Client: The target is an FMN-dependent NADH:quinone oxidoreductase from Candidatus Pelagibacterales. How does a binder grip a site that combines a strand edge, offering backbone hydrogen bonds, with a helix rich in acidic side chains?

The target sequence is: MNILHLDSSARKEESVSRKLAKELVNKLKKNNDQLVYRDISSNIPFVAGIKGAGFIIPEEDRTEQDKELFKFSDELVDEVLAADTIVISTPIYNFGPPAAAKAWFDLVARAGKTFKYEPTGPIGLIGGGKKVYLVVTSGGVPVDSPVDFCTPWFKQALNFLGISDIEIIDSSQLNINDDNLKKAQEKINNL

The starting minibinder, 63 residues long, is: GNIVIYVKDREVYLLDEDTGELVKKVPGFTAVEVLEFLKEHPELFSDIEKAHRLLEERAEKER

Co-folded model of the target and the binder:
Amino acid sequence: MNILHLDSSARKEESVSRKLAKELVNKLKKNNDQLVYRDISSNIPFVAGIKGAGFIIPEEDRTEQDKELFKFSDELVDEVLAADTIVISTPIYNFGPPAAAKAWFDLVARAGKTFKYEPTGPIGLIGGGKKVYLVVTSGGVPVDSPVDFCTPWFKQALNFLGISDIEIIDSSQLNINDDNLKKAQEKINNL
Amino acid sequence: GNIVIYVKDREVYLLDEDTGELVKKVPGFTAVEVLEFLKEHPELFSDIEKAHRLLEERAEKER
């Protein structure tokens, strides 16, 4: 089994989402499984200089910066396509996903690679058999509450690519009490 | 220990799972290329030094 582990928290040493995701990967990974780890918390370029959704720029119109961005996007797409299981750790920042996680998704959403346009609208190209664990932390925002625009955004984004098997590991409201943290740890330990 | 394919920025490393330290840079490969190489050579999954040496040899032959 190929596991892709993505961390998006801006904090490294004291990040609850990173720690839980590492524990989850350790529970999922068996002796012959392969693990690719990528930190997506920084150094992810914004899709601001690329025309059109899904990187539809004719080759003759591509600058050298465009070509490097397409190459990096290809690497990220390949990591997602190769994975059987993806573990994404994410805090809720200001009600939404971390900015770099959004930037990562913009590079993964590729016309002709992870989705395509049909007369009835866009359709995801990633088939069944891929599972995503989304490890969510927050200070005060409850997961899937009316003010959580992070968790539903990730669900919609992954669904857009054709990924429907998404399991939420809820460790929200860390500044309120330890109830969700304990439930998240128990869920991981019972895998 | 087992090898983790660790990606930092645009660079790929082989990381020893038991120690958790970055041990070997693998220039000229994507993470998926390294993953496919290790799938072809499952005996290397726990031998980071040999895996690194053979990846370097493959890169030299493909120059």

Consultant: It begins by pairing strands, with binder Ile5 and Val7 hydrogen-bonding to the target backbone along Leu35 to Tyr37. Its loops and first helix meet the surrounding surface. All the complexes here are models, so both structures and binding outcomes are computed rather than measured.

Client: Take E17R with L35E. Binder Glu17 forms a salt bridge with target Lys29, and binder Leu35 rests against target Asn2 and Gln34. Is this variant predicted to attach better?

Consultant: No, less well. Arg17 hydrogen-bonds to target Asn26 and Glu35 to Asn2, but Arg17 puts a positive charge beside Lys29. Trading attraction for repulsion may outweigh the new bonds, though either edit could be responsible.

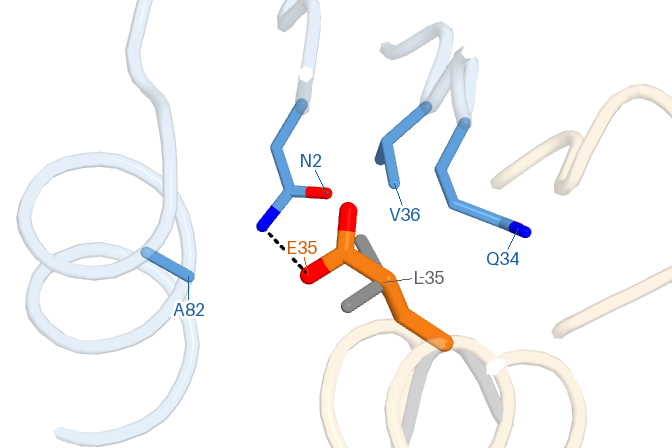
L35E, with the old side chain gray, the new one orange, and target Asn2, Gln34, Val36 and Ala82 blue. The close-ups each come from a single predicted structure, whose polar contacts are dashed; some don't hold up in repeat predictions, and the text doesn't count them.

Client: Binder Val7 pairs with target Tyr37 and touches Arg38, while binder Arg10 bridges to target Glu68 and Glu75 and touches Phe72. Is V7E with R10Q an upgrade?

Consultant: No, it's a large predicted downgrade, with no reliable placement on the target. Losing the salt bridges is a plausible cause, but the edits aren't separated.

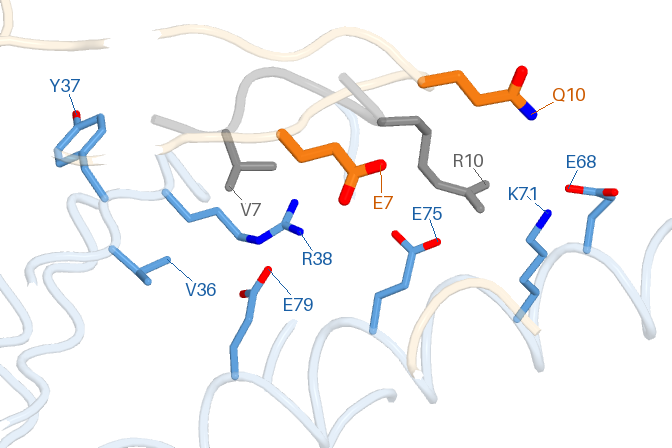
V7E and R10Q overlaid on the earlier pose, near target Tyr37, Arg38, Glu68 and Glu75.

Client: Does it bind better with V7Y alone, replacing that valine beside target Tyr37 and Arg38?

Consultant: No, modelled binding is far worse, and no convincing complex emerges. I infer that the aromatic ring is too bulky where the strands meet.

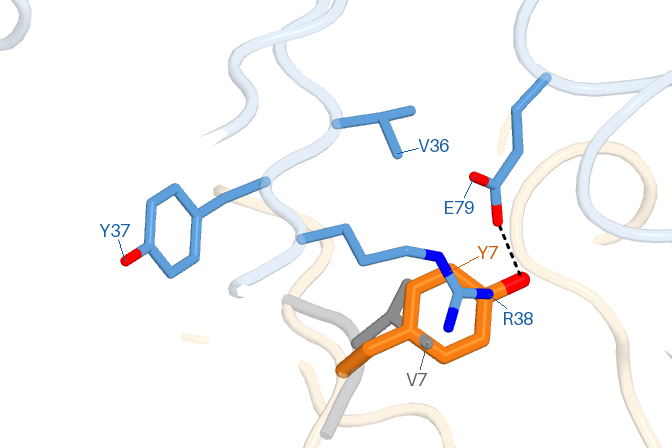
V7Y beside target Val36, Tyr37, Arg38 and Glu79.

Client: Binder Ala31 grazes target Val36 and Glu79, and binder Phe45 lies against target Asp33 and Gln34. Would A31R with F45W help or hurt?

Consultant: Hurt badly, in the prediction, leaving the binder's position uncertain. Both edits add bulk, so crowding at either position is possible.

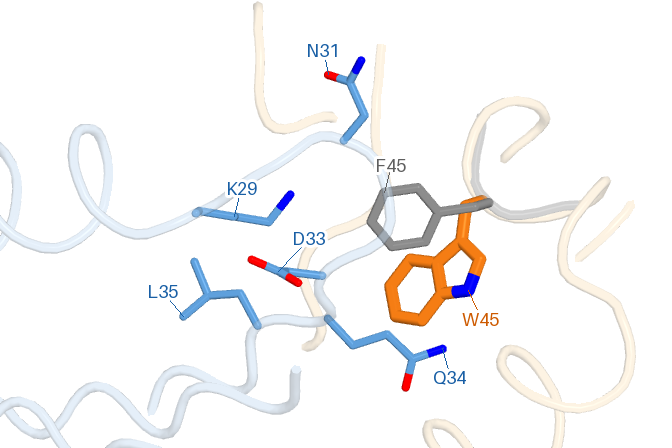
F45W overlaid on the earlier pose, near target Asn31, Asp33 and Gln34.

Client: Binder Gly1 has no stable contact, and Asp9 hydrogen-bonds to target Arg38 and Asn43. After G1S with D9N, does the binder attach better?

Consultant: Yes, it's predicted to, and this becomes the working design. Ser1 makes backbone hydrogen bonds with target Lys29 and Asn31. Asn9 keeps the Arg38 bond and now simply touches Asn43. An anchored chain end may explain the gain, though this variant can't divide the credit.

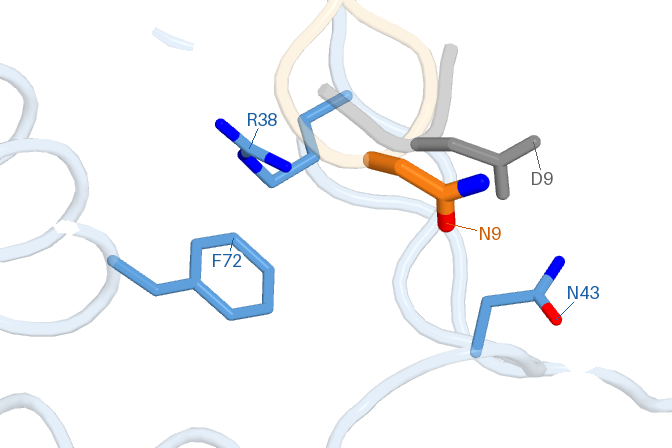
D9N beside target Arg38, Asn43 and Phe72.

Client: Binder Arg10 now lies along target Lys71, Phe72 and Glu75, still bridging to Glu68 and Glu75. Is R10E an upgrade over the working design?

Consultant: No, it's a steep computed downgrade. Glu10 keeps only the Phe72 contact, and the backbone bonds from binder Ser1 and Asn9 disappear, although Asn9 gains a bond to target Asn43. Repulsion from the two target glutamates probably shifts the whole binder.

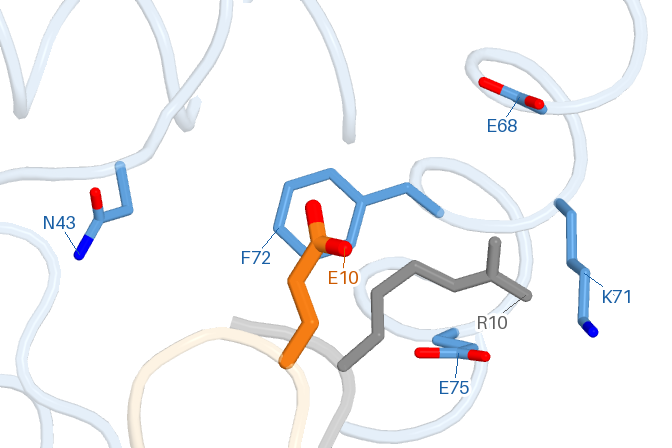
R10E beside target Glu68, Lys71, Phe72 and Glu75.

Client: Binder Val32 nestles against target Asp78, Glu79 and Ala82, while binder Val34 has no lasting contact. Is binding better with V32K and V34A?

Consultant: No, it's predicted to be far worse, with no settled binding position. Lysine may fit poorly despite the nearby acids, or alanine may weaken the binder's own packing.

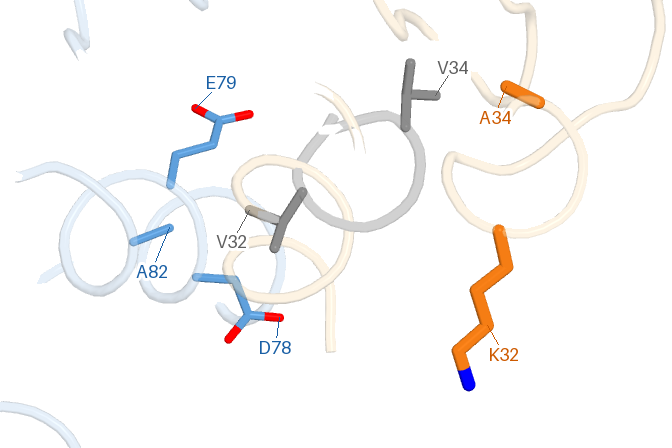
V32K and V34A overlaid on the earlier pose, near target Asp78, Glu79 and Ala82.

Client: Would R10D with V32E help or hurt? They replace the arginine bridging target Glu68 and Glu75 and the valine against Asp78, Glu79 and Ala82.

Consultant: They're expected to hurt greatly, and the model finds no dependable arrangement. Both bring negative charge to an acidic helix, so repulsion is the likely reason.

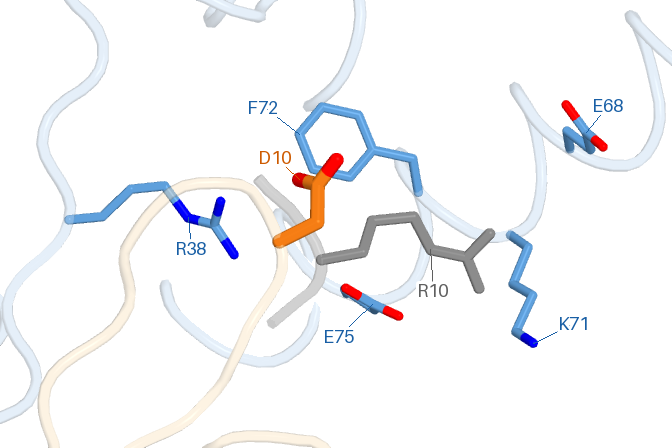
R10D beside target Arg38, Glu68, Phe72 and Glu75.

Client: Binder Lys8, on the first strand, makes no consistent target contact. Does the binder attach better after K8E?

Consultant: Yes, modelled attachment is better, so K8E joins the working design. Glu8 makes no consistent contact either, so the contacts don't explain the gain.

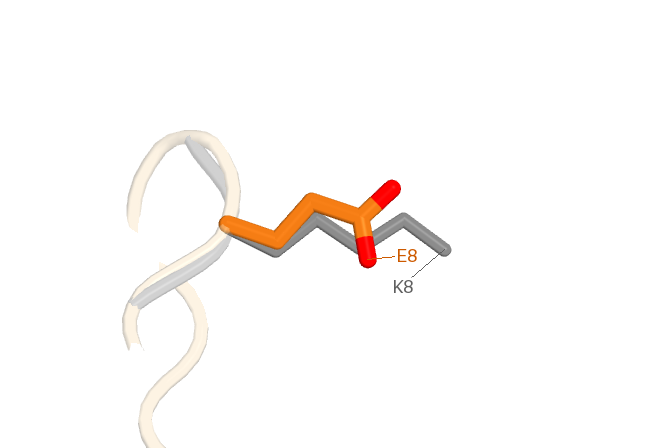
K8E, with no target residue close enough to be drawn.

Client: Binder Thr30 leans on target Glu75. Is T30D an upgrade?

Consultant: No, it's a large predicted downgrade. Asp30 still touches Glu75 but sits near target Asp78, and binder Ser1 loses its bond to target Lys29. Like charges probably make this contact costly.

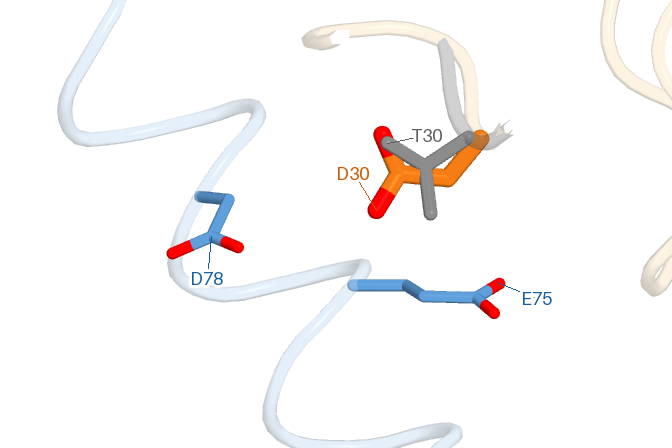
T30D beside target Glu75 and Asp78.

Client: Binder Ser1 now has backbone hydrogen bonds with target Lys29, Asn31 and Asp33. Does it bind better with S1G?

Consultant: No, computed binding is worse. Gly1 holds none of those bonds, and binder Arg10 loses touch with target Lys71. This isolates a contribution from serine. Glycine can make backbone bonds too, so its greater flexibility may be the trouble.

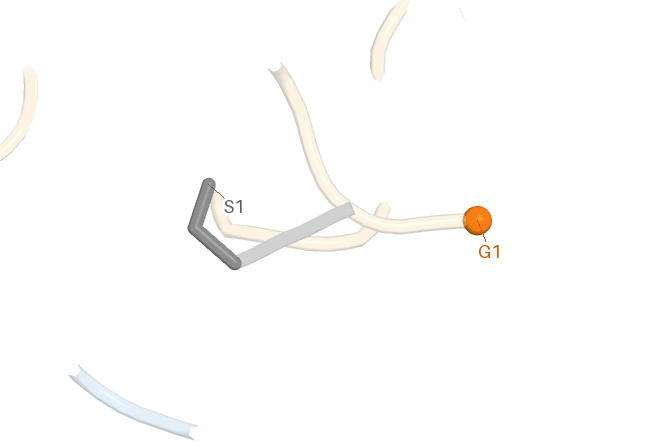
S1G, with the old binder overlaid on the new pose and no target residue near enough to draw.

Client: Would V7Q with R10L help or hurt? The valine adjoins target Tyr37 and Arg38, and the arginine pairs with Glu68 and Glu75.

Consultant: Hurt severely, by prediction, with no trustworthy complex. Leucine cannot form salt bridges, and glutamine is longer and more polar than valine. Either could matter.

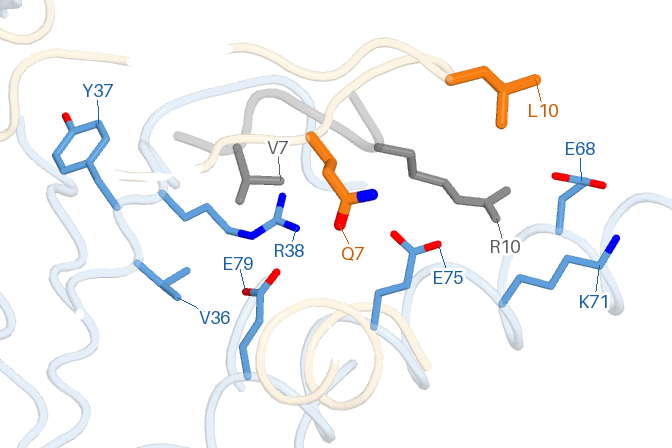
R10L and V7Q overlaid on the earlier pose, near target Tyr37, Arg38, Glu68 and Glu75.

Client: Consider S1K with V7Y, changing the serine bonded to target Lys29, Asn31 and Asp33 and the valine beside Tyr37 and Arg38. Is attachment better?

Consultant: No, it's predicted to be much poorer, and the placement is unresolved. V7Y alone had that effect earlier, so this says little about Lys1.

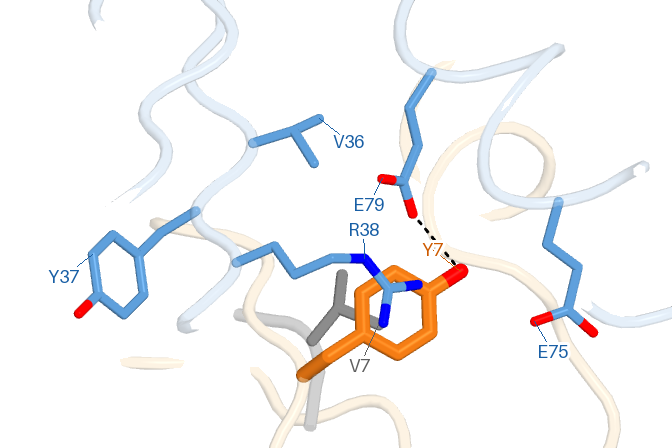
V7Y beside target Tyr37, Arg38, Glu75 and Glu79.

Client: Binder Phe45 now rests on target Asn32 and Gln34. Is F45Y an upgrade?

Consultant: No, it's a sideways move in the model, so Phe45 stays. Tyr45 touches the same residues, suggesting that the hydroxyl adds little.

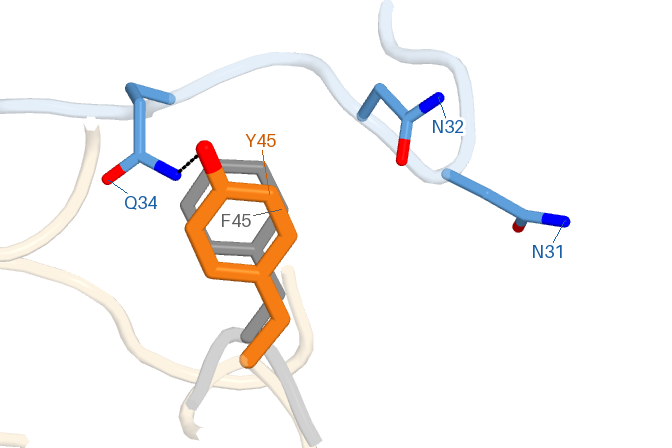
F45Y beside target Asn31, Asn32 and Gln34.

Client: Binder Val4 touches target Leu35, and binder Val32 meets target Asp78, Glu79 and Ala82. Is binding better with V4L and V32R?

Consultant: No, predicted binding is far worse. Leu4 keeps its contact, while Arg32 gains a salt bridge to Asp78 but leaves Glu79 and Ala82. The bridge may not repay the lost close fit, though V4L could share the blame.

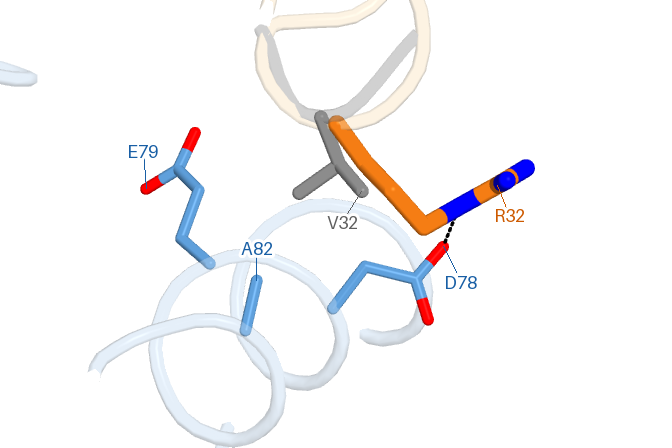
V32R beside target Asp78, Glu79 and Ala82.

Client: Binder Leu38 only brushes target Gln34. Would L38Q help or hurt?

Consultant: It's expected to hurt a great deal. Gln38 hydrogen-bonds to Gln34, but binder Ser1 loses its bonds to target Lys29 and Asn31, and binder Phe45 parts from target Asn32. The leucine may support the shape that positions those contacts.

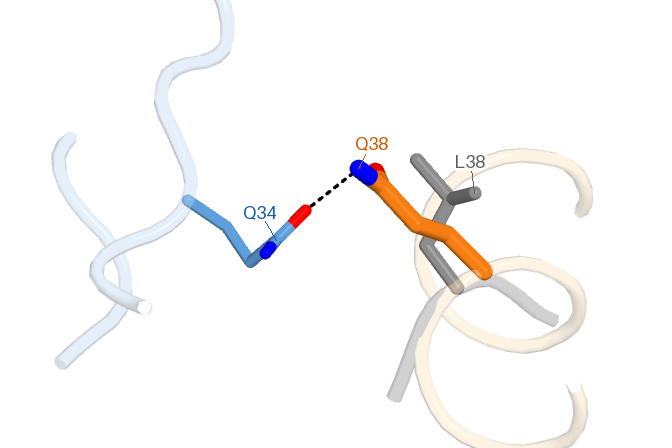
L38Q beside target Gln34.

Client: Which design comes out best overall?

Consultant: The one carrying G1S, D9N and K8E. It's predicted to bind far better than the start, and its interface is modelled with confidence.

Its sequence is: SNIVIYVENREVYLLDEDTGELVKKVPGFTAVEVLEFLKEHPELFSDIEKAHRLLEERAEKER

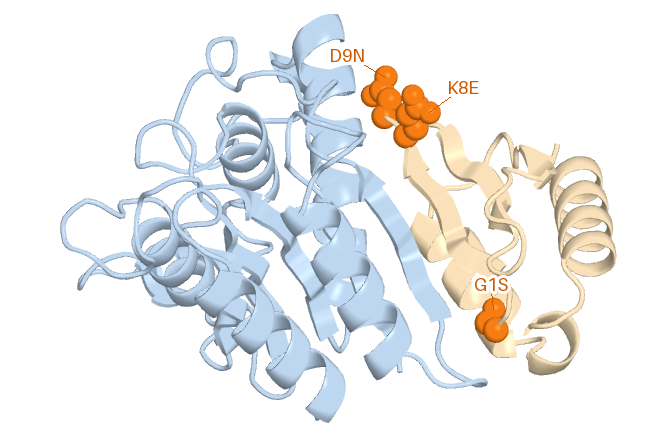
The final complex, with the target pale blue, the binder pale orange, and side chains that differ from the start as orange spheres.

Client: What does this target want from a binder?

Consultant: The predictions favor strand pairing through binder Ile5 and Val7, flanked by contacts from Val4, Tyr6 and Asn9, with a compact side chain at position 7. At the target's acidic helix, they favor the binder's positive Arg10 reaching target Glu68 and Glu75, and small, uncharged residues at binder positions 30 to 32, although the evidence for 31 and 32 comes only from paired edits.

Elsewhere on the binder, they favor serine over glycine at position 1, glutamate over lysine at 8, leucine at 38, and either phenylalanine or tyrosine at 45. Keeping Glu17 opposite target Lys29 also looks sensible. They argue against bulk at binder position 7, acids facing the acidic helix, and new polar bonds that come at the expense of the existing fit.